The binding site on 50S ribosomal protein L22 from a Candidatus Aenigmatarchaeota archaeon poses a mixed chemical problem. Leucine and methionine lie among lysine and glutamate on helices flanked by loops, so a binder must cover nonpolar surface without leaving buried charges unpaired. Here a nanobody is modified stepwise, and each variant is compared with the incumbent, the best design so far. All structures and outcomes are computed predictions, with no affinity measurements behind them.

Target sequence: MKTAIAKVTNAAISLKTSRLLLKEIKGKKVGSAKKLLEGMISKKRDIDGQYHTKTTKEILDIVKSAEANAKNKTMNVDRLFIRNARADKAEKRMLAKSRTPHRGRIGKSASIEIVVEER

Starting nanobody: EVQLVESGGGLVQAGGSLGLSCSASGLTDSIQSMGWYRQAPGKQREFVARIYLFGLAHYADTVKGRFTISRDNAKNTVYLQMNSLKPEDTAVYYCSSIDVDNEEYWGQGTLVTVSS

The two are predicted to dock like this:
Amino acid sequence: MKTAIAKVTNAAISLKTSRLLLKEIKGKKVGSAKKLLEGMISKKRDIDGQYHTKTTKEILDIVKSAEANAKNKTMNVDRLFIRNARADKAEKRMLAKSRTPHRGRIGKSASIEIVVEER
Amino acid sequence: EVQLVESGGGLVQAGGSLGLSCSASGLTDSIQSMGWYRQAPGKQREFVARIYLFGLAHYADTVKGRFTISRDNAKNTVYLQMNSLKPEDTAVYYCSSIDVDNEEYWGQGTLVTVSS
């Protein structure tokens, strides 16, 4: 069974939102997943202006990378499906400011892995 | 080829609650998301909330914390629970669906009136 993978570590995106988005695309044909994500970005710009567009765009780029990796392995991109899609907590690097107790700058970050397979 | 029917509209006092529902029929396997928009007299239609197949939901800032969107995939039905209603929430509420080709379908609307 032929597979291809794309990973991004320590992306500056929400883990919670990433997991929800990945759940929406898991098991889909890669073309259908791209259409879904592109539609979310388009509707957000035109209708509601939501801040989650960054996370959606990042995941779309990772799907495109997995597709490109599959093409490099001579897979038929028209037969690619998202077999697995996961987001994990990324390493957080935090320094508390010495003059502002308990207030640290924690950037939300996630590591994303998308596995596609030819079916 | 998706058909949407809203229900649940009516008159409610400010501070009250009201639940809307929207049933989808036709080629429902092609639906990617369902949502709600509203249009007050003399104003443009505005986004209220949208939910995707597995629970990702988005809300307009004006309704966050007061409205909850949910769906029952077995019944192809989307719900909008509206709490802490304000006179400014008075509008015709339209159900919308977006299919796999990003084509948008609309219901006929249900009137919600919030009196002070």

Numbering is sequential along each chain and follows no antibody scheme. Initially, the binder's CDR2 meets target E24 and nearby nonpolar residues, while CDR3 reaches target K35 and K43. All changes are in the binder.

## Variant 1: Q32E and L56N

Together, Q32E and L56N are predicted to be very harmful. In the incumbent, CDR1 residue Q32 rests against target L36, while CDR2 residue L56 lies among target L20, L21, E24 and M40. The variant has no reliable docked arrangement. Lost nonpolar contact is a plausible cause, but neither change is isolated.

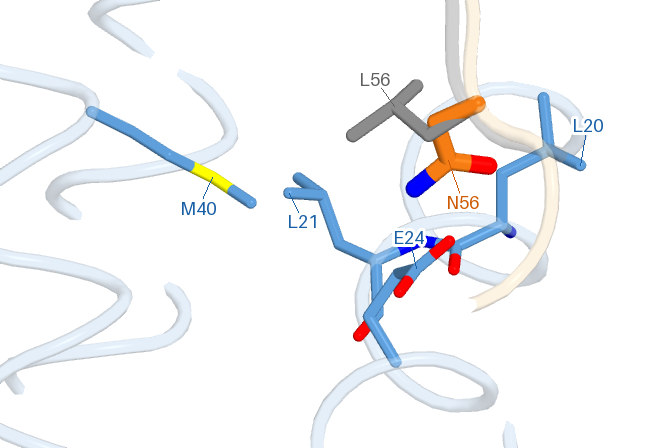
L56N is overlaid on the incumbent's pose near target L20, L21, E24 and M40, with the old side chain gray, the new one orange and target residues blue. Throughout, dashed lines are the polar contacts of just the one model drawn; the text counts only contacts that most of the models share.

## Variant 2: Y52D and Y59H

The CDR2 changes Y52D and Y59H are predicted to weaken binding greatly. Binder Y52 covers target E24, L36 and M40, whereas binder Y59 makes no persistent contact. No dependable pose emerges, perhaps because aspartate removes the ring and brings negative charge near the target's glutamate.

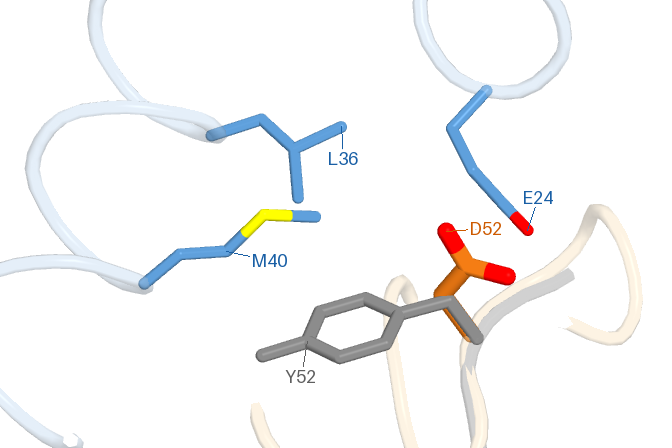
Y52D is overlaid on the incumbent's pose beside target E24, L36 and M40.

## Variant 3: Y52L and G55K

With Y52L and G55K, the design is far inferior by the score, and its placement is uncertain. Leucine stays nonpolar but may not fill the tyrosine's space. Binder G55 makes a backbone hydrogen bond to target E24, and lysine could disfavor a loop shape that glycine allows.

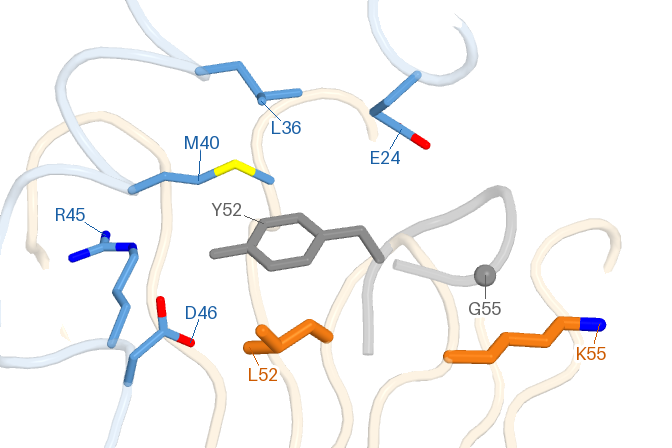
Y52L and G55K are shown with target E24, L36 and M40.

## Variant 4: L56Q

L56Q alone is predicted to be strongly deleterious. The original leucine touches target L20, L21 and M40 while its backbone bonds to target E24; with glutamine, the complex cannot be modelled confidently. A polar amide probably suits this nonpolar patch poorly.

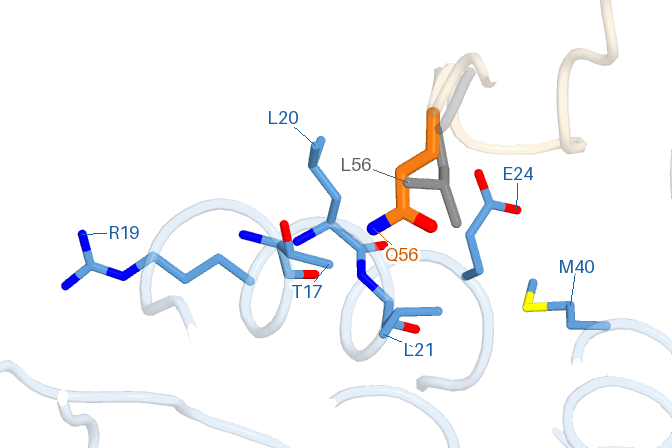
L56Q is superposed on the incumbent's pose near target L20, L21, E24 and M40.

## Variant 5: L56Y

L56Y is predicted to weaken binding severely, and no trustworthy pose results. Tyrosine offers ample nonpolar surface, so that property alone seems insufficient. The patch around target L20, L21 and M40 may also require leucine's compact, branched shape.

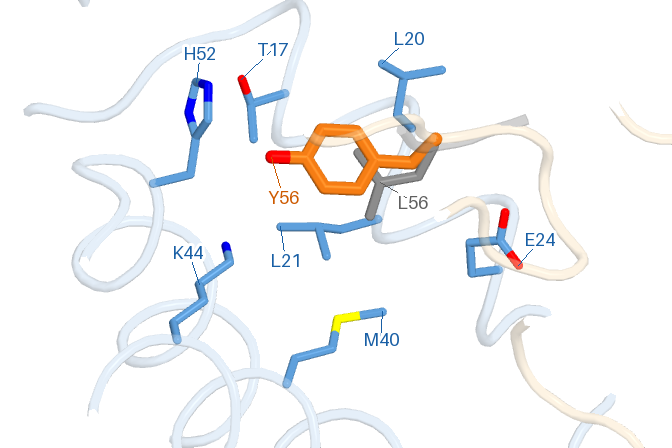
L56Y is overlaid on the incumbent's pose among target L20, L21, E24 and M40.

## Variant 6: L56D and V100T

Combining L56D with V100T is predicted to be harmful, though less so than the preceding variants. CDR3 residue V100 only grazes target K35, so suspicion falls on the aspartate, which replaces leucine beside nonpolar residues and target E24. The new contacts are unresolved and cannot explain the smaller penalty.

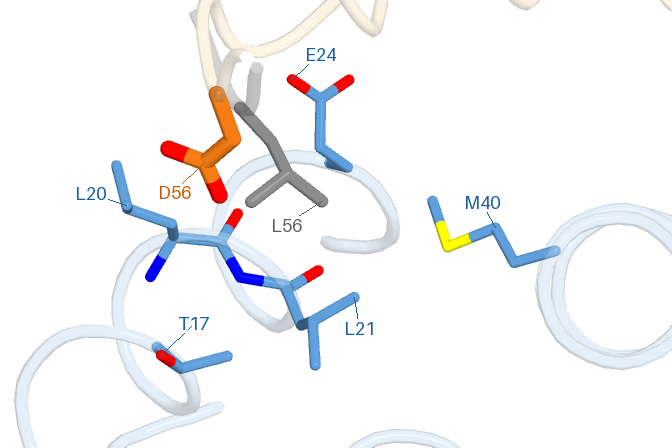
L56D is placed on the incumbent's pose beside target L20, L21, E24 and M40.

## Variant 7: F54I and Y59G

F54I with Y59G is much inferior by the score. In CDR2, F54 leans on target K23 and E24 and bonds to the latter through its backbone. The variant lacks a clear pose. Isoleucine's branching near the backbone or glycine's flexibility could disturb the loop.

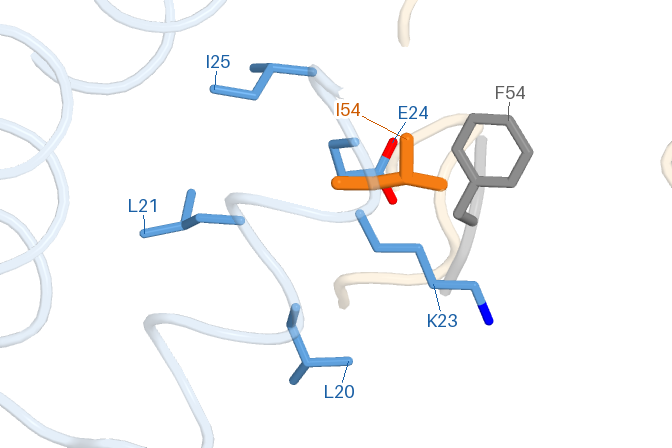
F54I is overlaid on the incumbent's pose near target K23 and E24.

## Variant 8: Q32I and L53N

Q32I and L53N are jointly predicted to be highly deleterious. The original residues supply a contact with target L36 and a backbone hydrogen bond to target E24, respectively. Asparagine could in principle keep that bond, and without a reliable pose the contacts leave the loss unexplained.

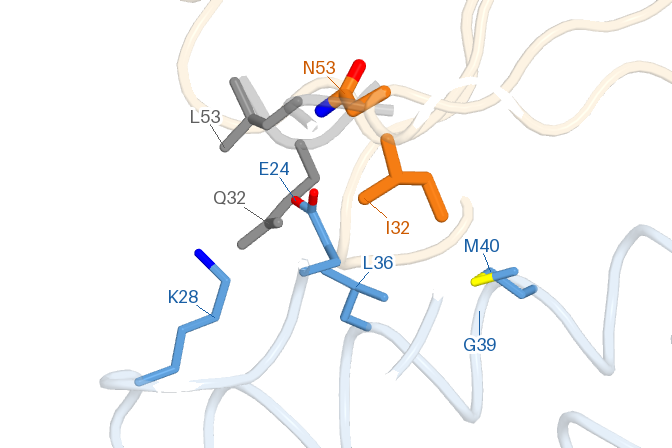
Q32I and L53N appear with target E24, K28, L36 and M40.

## Variant 9: Q32R and F54Y

Introducing Q32R and F54Y is predicted to weaken binding sharply, and the docking becomes uncertain. Arginine adds length and charge where glutamine meets target L36, on a lysine-rich face. Tyrosine adds only a hydroxyl near target K23 and E24, yet either change could be responsible.

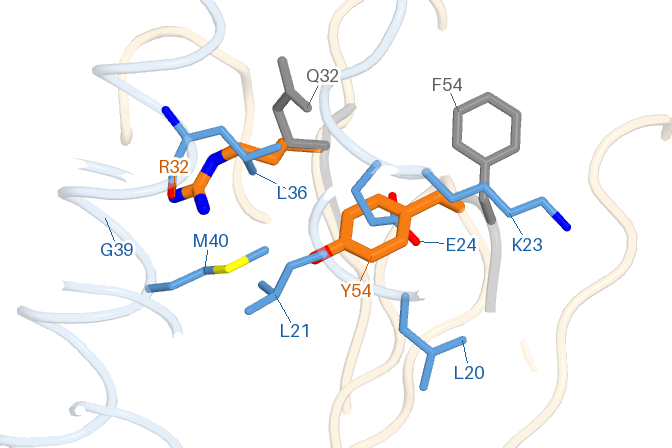
F54Y and Q32R are superposed on the incumbent's pose near target K23, E24 and L36.

## Variant 10: Y52L and L56N

The pairing of Y52L and L56N is predicted to be very harmful. Both original side chains touch target E24 and M40, and the variant finds no convincing pose. The changes probably thin the nonpolar cover that CDR2 provides.

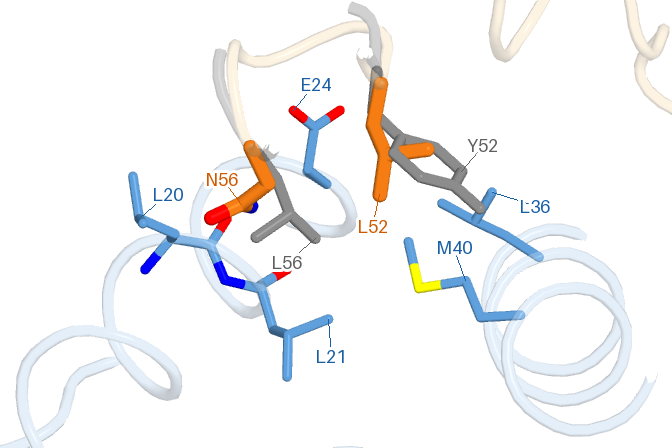
L56N and Y52L are overlaid on the incumbent's pose with target L20, L21, E24, L36 and M40.

## Variant 11: R50D

R50D is predicted to be beneficial and is carried forward. Arginine at this CDR2 position has no lasting target contact, whereas aspartate forms a salt bridge with target K43 and both touches and hydrogen-bonds to target Y51. Reversing the charge plausibly suits the nearby lysine. Meanwhile, binder H58 trades target K44 for Y51, and binder E104 loses its salt bridge to target K43.

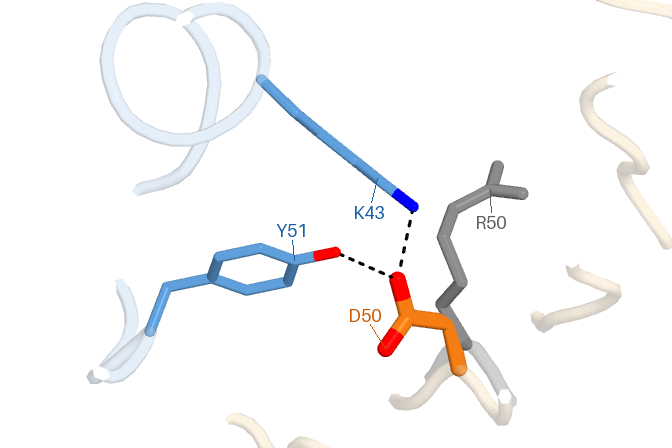
R50D is shown with target K43 and Y51.

## Variant 12: L56Y and V100I

Against the R50D incumbent, L56Y with V100I is far inferior by the score and yields no reliable pose. Binder V100 only brushes target K35. Given variant 5, replacing the leucine beside target L20, L21 and M40 is the likelier cause.

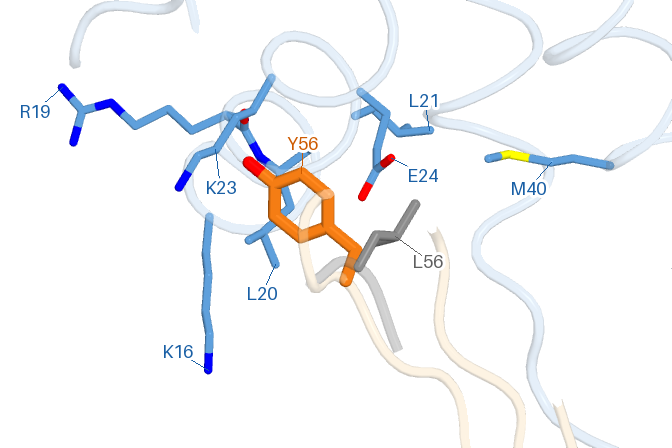
L56Y is placed on the incumbent's pose near target L20, L21, E24 and M40.

## Variant 13: D101F and N102Y

In CDR3, D101F and N102Y are predicted to be deleterious. Binder D101 forms a salt bridge with target K35, and binder N102 hydrogen-bonds to that lysine's backbone. Phenylalanine makes no stable contact, and tyrosine merely rests against the lysine, so lost polar pairing may explain the result. Contacts also shift elsewhere: binder F47 gains target K43, but binder L56 loses its backbone bond to target E24.

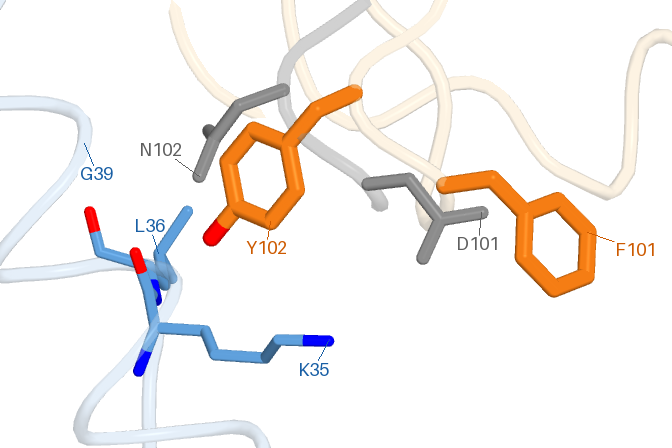
N102Y and D101F appear with target K35, L36 and G39.

## Variant 14: F54W

F54W alone is predicted to weaken binding greatly. Phenylalanine lies against target K23 and E24, whereas the tryptophan variant cannot be placed with confidence. Its broad, rigid ring may fit poorly where the loop's backbone approaches the glutamate.

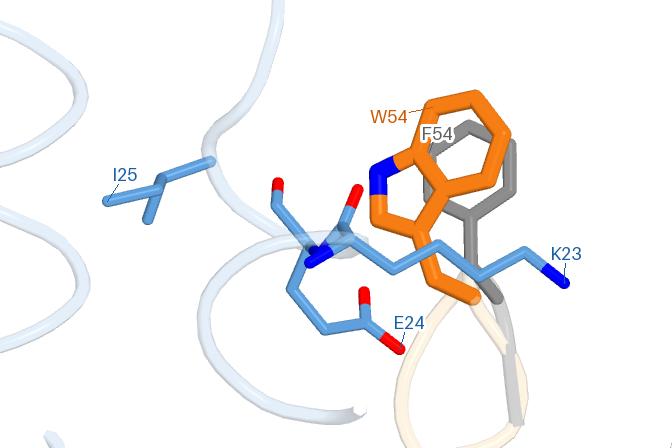
F54W is overlaid on the incumbent's pose beside target K23, E24 and I25.

## Variant 15: H58F and N102W

H58F and N102W together are predicted to strengthen binding, and both join R50D in the incumbent. Tryptophan keeps the hydrogen bond to the backbone of target K35 and adds packing against target L36, G39, M40 and K43. In CDR2, phenylalanine retains histidine's contacts with target Y51 and H52 and adds target K44. The salt bridge to target K43 passes from binder D50 to E104. Wider nonpolar coverage probably helps, though the two contributions cannot be separated.

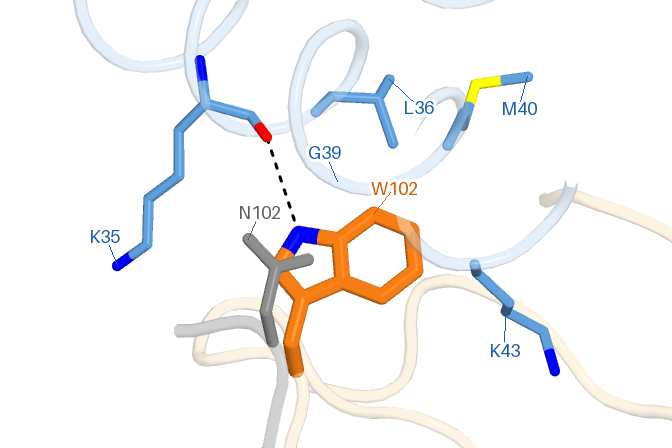
N102W is shown with target K35, L36, G39, M40 and K43.

## Variant 16: F54K and Y59K

F54K with Y59K is predicted to be helpful, and both are retained. Binder K54 preserves phenylalanine's contacts with target K23 and E24, including the backbone bond. Its slender, flexible chain may fit where isoleucine or larger rings do not, and its charge may complement the glutamate. Binder K59 just reaches target Q50, where tyrosine had no regular partner. Binder Y52 gains contact with target Y51, while binder E104 loses its salt bridge. Neither change can be credited alone.

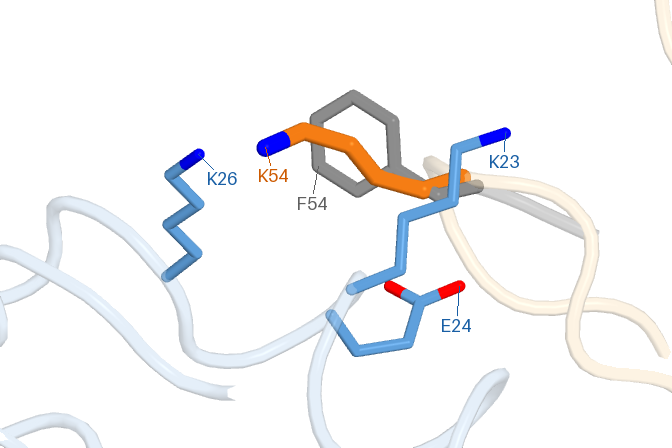
F54K is shown with target K23, E24 and K26.

## The resulting design

Variant 16 is the overall best. It carries R50D, F54K, H58F, Y59K and N102W, has a confidently modelled interface, and is far superior to the start by the score.

Final sequence: EVQLVESGGGLVQAGGSLGLSCSASGLTDSIQSMGWYRQAPGKQREFVADIYLKGLAFKADTVKGRFTISRDNAKNTVYLQMNSLKPEDTAVYYCSSIDVDWEEYWGQGTLVTVSS

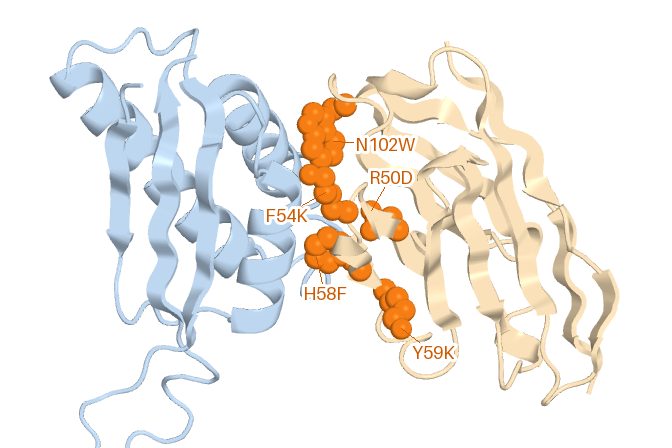
The final complex shows the target in pale blue, the binder in pale orange and side chains that differ from the start as orange spheres.

The predictions favor a CDR2 whose backbone at positions 53 to 56 hydrogen-bonds to target E24, with leucine at 56 against target L20 and L21 and tyrosine at 52 over target L36 and M40. Around target Y51, they favor aspartate at binder position 50 and aromatic rings at 58 and framework position 47. In CDR3, they favor an acid at 101 for target K35 and tryptophan at 102, which combines a hydrogen bond with broad packing. Lysines at binder positions 54 and 59 are favored as a pair.

The clearest things to avoid are polar or bulky replacements for binder L56 and tryptophan at 54. Changes at binder positions 32, 52, 53, 55 and 101 also fare poorly, but appear only in combinations, so the case against each is weaker.